Designing a minibinder for primosomal replication protein n

The starting design is a 90-residue minibinder with three helices and a long strand, set against primosomal replication protein n from Nitrosomonas mobilis.

Target: MIAELELDHQSSQLEAGIQRQIICRLHVTGIADIAKKMISFGTGDHVKLTGFLTLKSRMSSQLVLHANSIEAVL

Starting design: MSEFEKQLIEFLRKLQEMKEKGEDPENLSPRVEVEGPIIKKLPGVSEDEEEIERAKRRYREYRERYKKLNPELMKKYEKEDEEFFKSLDQ

Predicted starting complex, target first:
Amino acid sequence: MIAELELDHQSSQLEAGIQRQIICRLHVTGIADIAKKMISFGTGDHVKLTGFLTLKSRMSSQLVLHANSIEAVL
Amino acid sequence: MSEFEKQLIEFLRKLQEMKEKGEDPENLSPRVEVEGPIIKKLPGVSEDEEEIERAKRRYREYRERYKKLNPELMKKYEKEDEEFFKSLDQ
């Protein structure tokens, strides 16, 4: 089983007295048990992932996370 | 700045540096931890055995590169990695 999703990484920083939000969009792929867990989550769910970060290909600017764990963040 | 954002900036900097030197980028699969909202689920769950086996080989390859680059970090995540890679050997 292979599953895929897109995740936005959001963080807030105080910069010159102004709170700014930083967003980085990742394509996430997972296999086996991780793929099964991934399909149990839905759009809008806040999750924590670990894995290996790569580009999609040598010529791409798309970031891919090859996940090896996923869990809910409350 | 989050730890992931620091790792991402360094990843992109090293990638650009390696391209300029003509070096092999295969050492650029850092292990990261990231959180955020799911924006989109892609349609289709693949059950293609060849595609799955290729994906398994990629994960093992990434683990070997990561061991070479940062053996101390490998120790930190050893239990999680063992559980994951054990699941691939079913």

The binder's strand pairs with target backbone around Glu6 and Asp8 and from Gly44 to Gly51. Its first helix lies against target His9, Leu26 and Leu55, its second against Phe52 and His66, and its third near Ile31 and Asn68.

All structures and outcomes here are computed, with no experimental confirmation. Each candidate changes binder residues in the working design, the best so far, which is initially the starting design.

1. Should a candidate with Ser29→Ala and Tyr59→Phe bind worse than the working design? Prediction: No, about the same, so neither change is kept. Loop position 29 only grazes the target either way. In the second helix, Phe59 loses the tyrosine's hydrogen bonds to the backbone of target Thr29 and Ala67 but keeps its packing, suggesting the hydroxyl is dispensable.

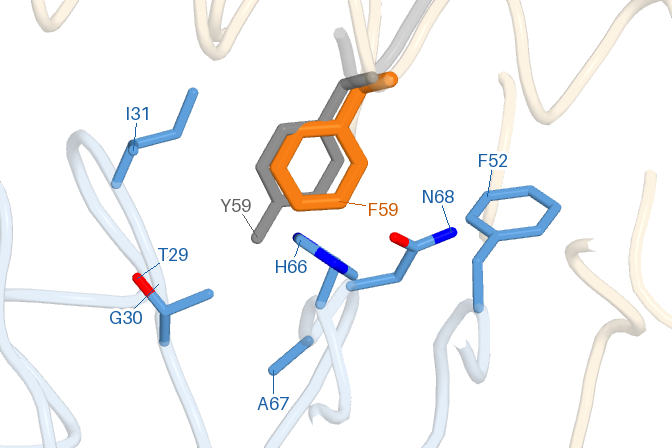
Tyr59→Phe beside target Ile31, Phe52, His66 and Ala67, with the old side chain gray, the new one orange and target residues blue. The close-ups each come from a single predicted structure, whose polar contacts are dashed; the description keeps to bonds found in a majority of the models.

2. Do Glu35→Lys and Glu47→Asp strengthen, weaken or preserve binding? Prediction: They preserve it, and the working design stands. Strand residue Lys35 still touches target Lys48 despite the reversed charge, and reaches Val73. Loop residue Asp47 trades packing on target Met1 for a hydrogen bond to its backbone.

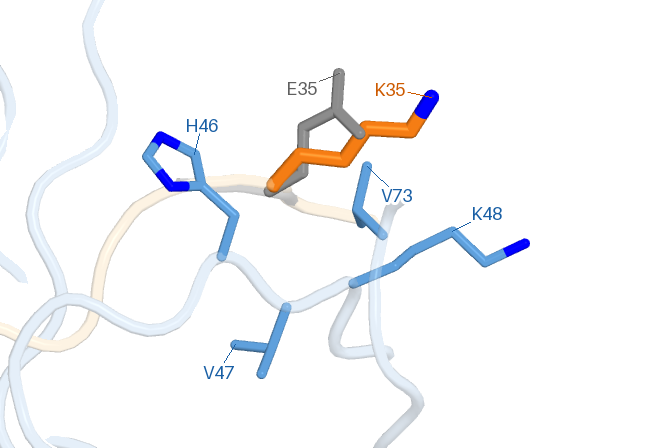
Glu35→Lys near target Lys48 and Val73.

3. Does the binder bind better with Phe11→Trp, Glu35→Gln, Ile38→Thr and Ser46→Met? Prediction: No, worse, so all are dropped. Smaller, polar Thr38 leaves isoleucine's largely hydrophobic site at target Leu5, Phe41 and Val47 and bonds to Asp8, suggesting a shifted strand. In the first helix, Trp11 loses target Thr54 and Leu55. Gln35 loses its bond to target His9, while Met46 adds packing on Ile2.

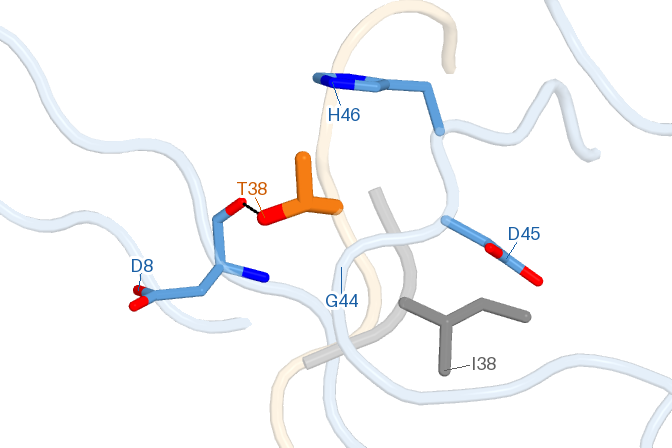
Ile38→Thr near target Asp8, Gly44 and His46, with the old binder laid onto the new pose.

4. Would Tyr59→Met, Tyr62→Phe, Tyr66→Phe and Glu80→Ile make binding worse? Prediction: No, better, and this becomes the working design. In the second helix, Met59 and Phe62 give up hydrogen bonds but stay against target Phe52 and His66, while Phe66 eases away from Phe52. In the third, Ile80 gains packing on target Asn68. Less polar side chains may suit this partly aromatic surface, though no single change can take the credit.

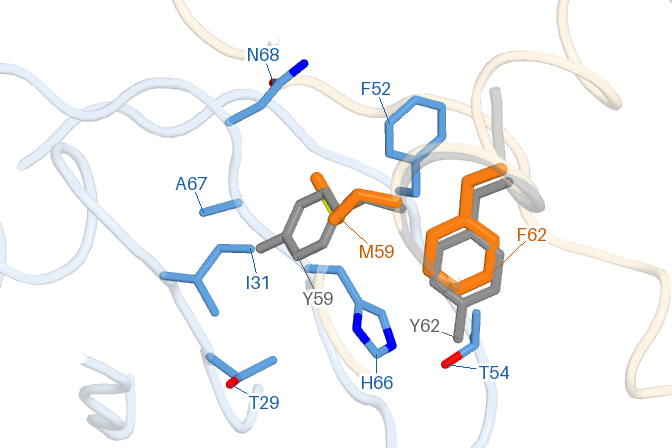
Tyr59→Met and Tyr62→Phe beside target Phe52, Thr54 and His66.

5. What do Val34→Leu, Gly36→Thr, Arg58→Tyr and Asp81→Ile do to binding? Prediction: They weaken it greatly and are discarded. The candidate has no reliable placement, so only the old contacts offer clues. Val34 sat against target Leu7, Leu26 and Leu49, and Gly36 paired with Val47, so larger residues may crowd the strand. Ile81 cannot repeat aspartate's hydrogen bond to target Asn68, while Arg58 had little contact to lose.

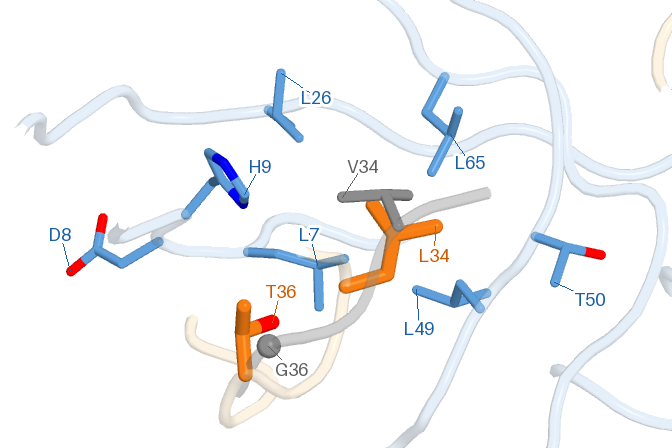
Val34→Leu and Gly36→Thr near target Leu7, His9, Leu26 and Leu49.

6. Is binding better with Leu8→Ala, Glu26→Gly, Glu33→Arg and Glu47→Ser? Prediction: No, far worse, and none is kept. The binder's position becomes uncertain. Alanine may be too short to replace Leu8 against target Cys24 and Leu63, and Arg33 puts positive charge near target Lys48. The loop residues had only brushed target Arg58 (Glu26) or rested on Met1 (Glu47).

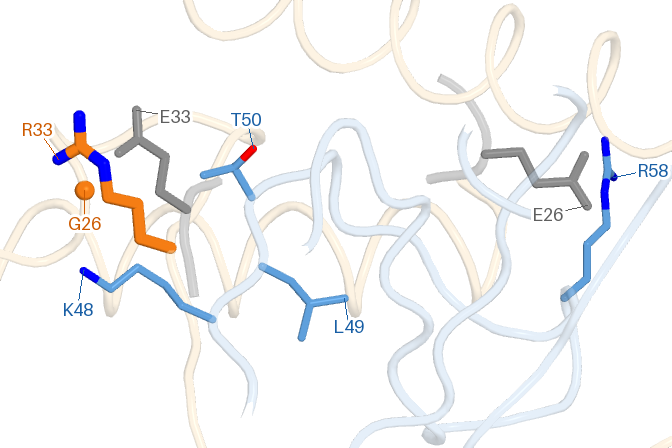
Glu33→Arg and Glu26→Gly with target Lys48, Thr50 and Arg58.

7. Should Ser46→Glu with Phe62→Pro bind worse than the working design? Prediction: Yes, worse, so both are dropped. Pro62 loses the ring's packing on target Phe52, Thr54 and His66, and proline may also distort the helix. Glu46 touches target Met1 but gives up the loop's backbone pairing with Ile2.

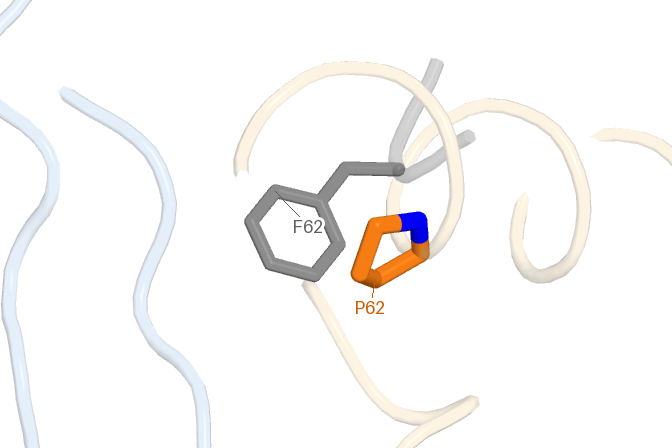
Phe62→Pro, with the old binder laid onto the new pose and no target residue near enough to draw.

8. Do Lys40→Ile and Ser46→Thr help, hurt or preserve binding? Prediction: They preserve it, leaving the working design unchanged. Strand residue 40 keeps its backbone pairing and packing with target Glu6, and Thr46 keeps its pairing with Ile2 while adding packing. Such backbone bonds can survive a change of side chain.

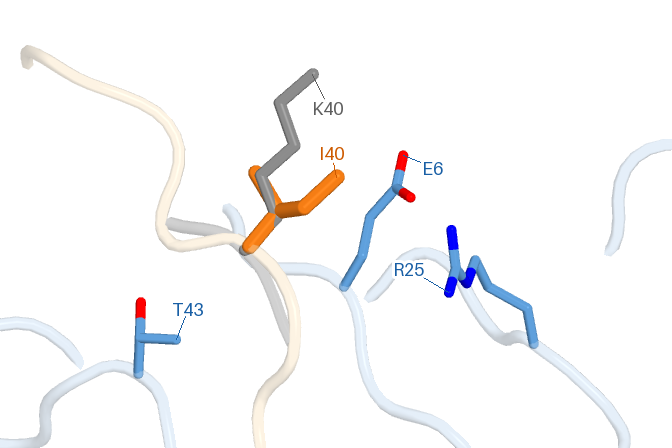
Lys40→Ile near target Glu6, Arg25 and Thr43.

9. Does the binder do better with Arg63→Leu and Leu88→Phe? Prediction: No, far worse, and both are discarded. No dependable complex emerges. Arg63 in the second helix only skimmed target Phe52, and Leu88 in the third rested on Ile31. Those modest contacts do not explain so large a loss.

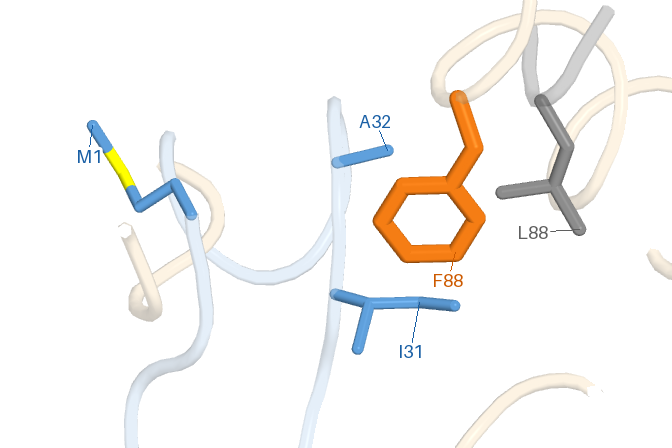
Leu88→Phe near target Met1, Ile31 and Ala32, with the candidate laid onto the earlier pose.

10. Would Val32→Ser and Ile38→Leu bind worse? Prediction: Yes, far worse, so neither carries forward. Both strand positions keep their backbone bonds, but Ser32 loses packing on target Leu53, and Leu38 loses Thr43 and Val47. Pairing alone seems insufficient, and valine and isoleucine also tend to favor strands more than their replacements do.

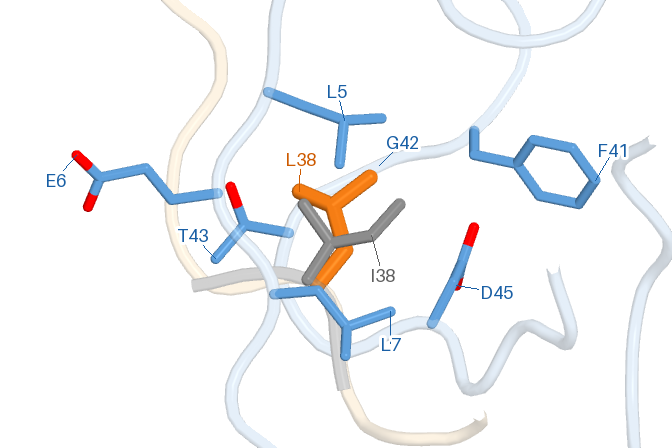
Ile38→Leu among target Leu5, Phe41 and Thr43.

11. How do Ile38→Tyr, Glu51→Val, Ile52→Tyr and Lys56→Val affect binding? Prediction: They weaken it and are dropped. Tyr38 loses both isoleucine's packing and its backbone bonds, perhaps because the ring cannot fit. In the second helix, Val51 keeps contact with target Ile2, Tyr52 trades Met1 for Ile31 and Ala32, and position 56 remains peripheral.

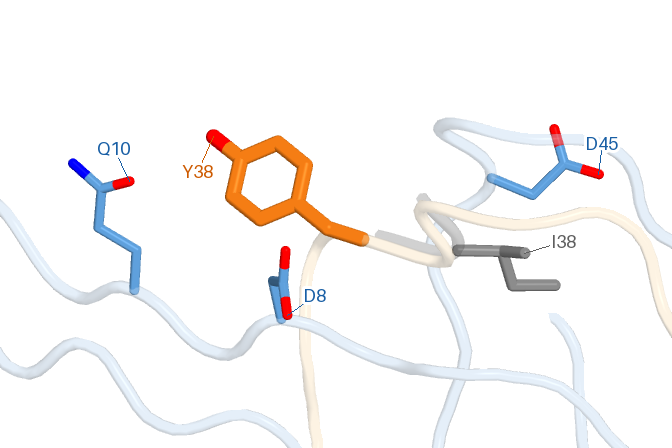
Ile38→Tyr near target Asp8, Gln10 and Asp45, with the old binder laid onto the new pose.

12. Is binding improved by Phe4→Gln, Ile38→Val, Lys40→Met and Arg63→Lys? Prediction: No, it is far worse, and none is kept. Polar Gln4 loses the first helix's aromatic packing on target His9, Cys24 and Leu26, a plausible cause. Val38 stays in place but trades target Phe41 for Gly42. Met40 holds target Glu6 as before, and Lys63 makes no lasting contact.

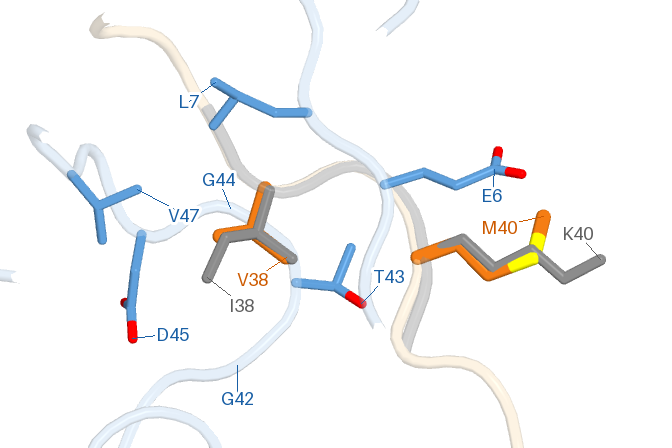
Ile38→Val and Lys40→Met near target Glu6, Gly42, Thr43 and Val47.

13. Should Phe4→Lys, Arg31→Ser, Ile39→His and Glu51→Leu bind worse? Prediction: Yes, far worse, so all are discarded. The binder cannot be placed reliably. Lys4 brings charge to a largely nonpolar site, which may be costly. The other changes replace side chains that lay against target Phe52 (Arg31), Glu6, Asp8 and Arg25 (Ile39), and Ile2 (Glu51), and their effects cannot be separated.

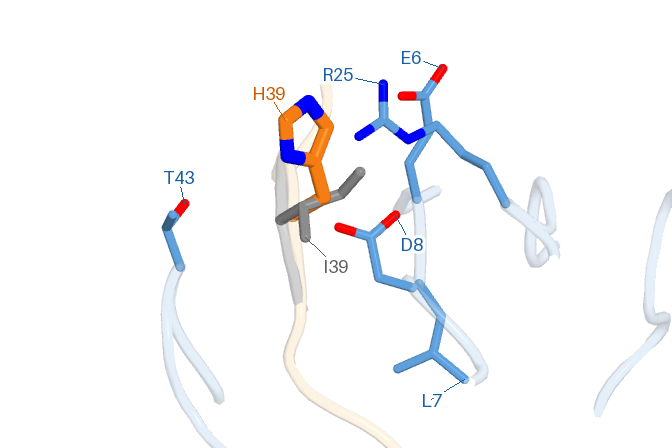
Ile39→His near target Glu6, Asp8 and Arg25.

14. Do Pro37→Arg and Lys40→Arg strengthen, weaken or preserve binding? Prediction: They strengthen it, giving a new working design. Arg37 keeps the strand's pairing with target Asp8 and adds packing and a hydrogen bond at the backbone of Gly44. Arg40 gains a salt bridge to target Glu6. Long, positive side chains plausibly suit this acidic stretch, though neither change is tested alone.

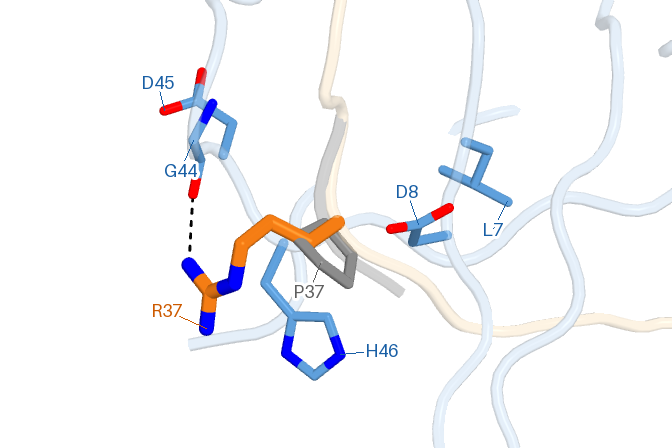
Pro37→Arg near target Asp8, Gly44 and Asp45.

15. Does the binder bind better with Glu33→Asp and Leu88→His? Prediction: No, far worse, and both are dropped. Asp33 keeps the charge but, being shorter, hardly reaches target Thr50, where glutamate packed. His88 loses leucine's hold on target Ile31. Either loss could matter.

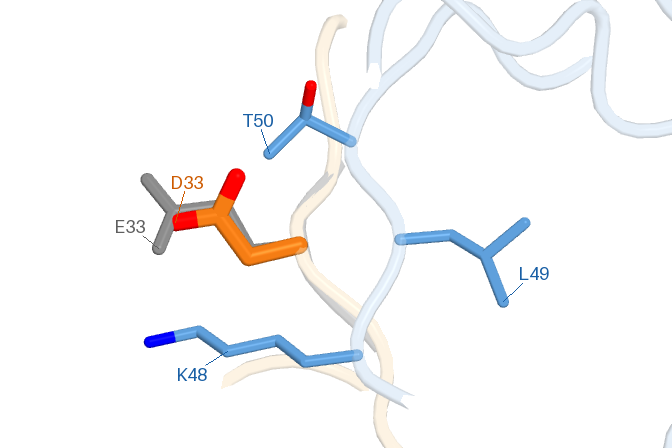
Glu33→Asp near target Lys48, Leu49 and Thr50.

16. Would Leu8→Ala, Arg31→His, Glu35→Lys and Leu42→Met bind worse? Prediction: Yes, far worse, so the working design stands. Ala8 loses target Cys24, His31 trades Thr50 and Phe52 for Gly51, and loop residue Met42 loses His27. Lys35 loses target Val73, but it was tolerated in candidate 2, so the other changes are likelier causes.

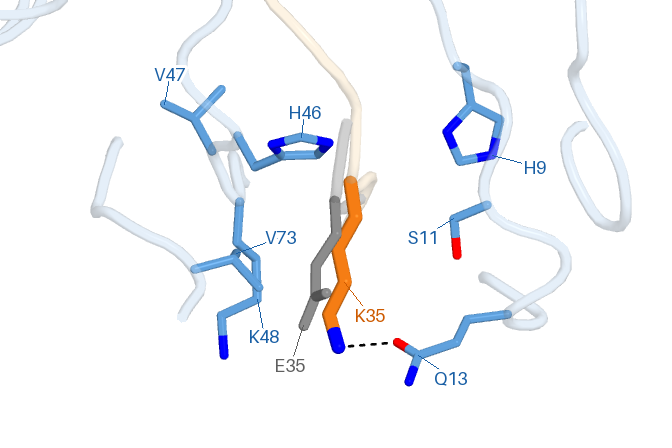
Glu35→Lys near target His9, Lys48 and Val73.

17. What do Phe11→His and Glu51→Gly do to binding? Prediction: They weaken it greatly, and neither is kept. The binding arrangement becomes uncertain. Phe11 sat on target Leu53, Thr54 and Leu63, which may suit a more polar ring poorly. Gly51 removes a side chain that touched target Ile2 and may loosen the second helix.

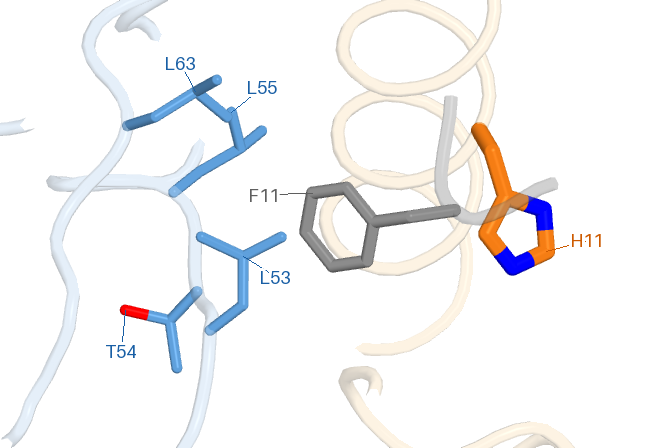
Phe11→His near target Leu53, Thr54, Leu55 and Leu63, with the candidate laid onto the earlier pose.

The best design is candidate 14, which carries Pro37→Arg, Lys40→Arg, Tyr59→Met, Tyr62→Phe, Tyr66→Phe and Glu80→Ile. It is predicted to bind far better than the starting design, with a confidently modelled interface.

Final design: MSEFEKQLIEFLRKLQEMKEKGEDPENLSPRVEVEGRIIRKLPGVSEDEEEIERAKRRMREFRERFKKLNPELMKKYEKIDEEFFKSLDQ

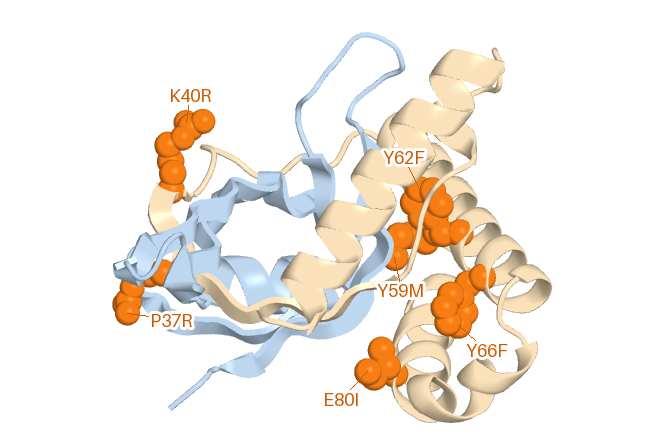
The final complex, with the target pale blue, the binder pale orange and side chains that differ from the start as orange spheres.

What does this target want from a binder? The predictions favor a well-paired strand with closely fitting hydrophobic side chains: Val32 on target Leu53, Val34 on Leu7, Leu26 and Leu49, and Ile38 on Leu5, Phe41 and Val47. They also favor arginines at binder positions 37 and 40, along the target's acidic stretch. On the helices they favor nonpolar packing: Phe4, Leu8 and Phe11 over the patch from target Leu26 to Leu53 and Leu63, Met59 and Phe62 against target Phe52 and His66, Ile80 at target Asn68, and Leu88 at target Ile31. Binder positions 29, 35 and 47 tolerate some variation.

The predictions argue against polar replacements for binder Phe4 or Phe11, shrinking Leu8, proline in the second helix, and replacing Arg31, Glu33, Ile38, Arg63 or Leu88, even with similar residues. Because every candidate combines changes, each single-position preference remains an inference.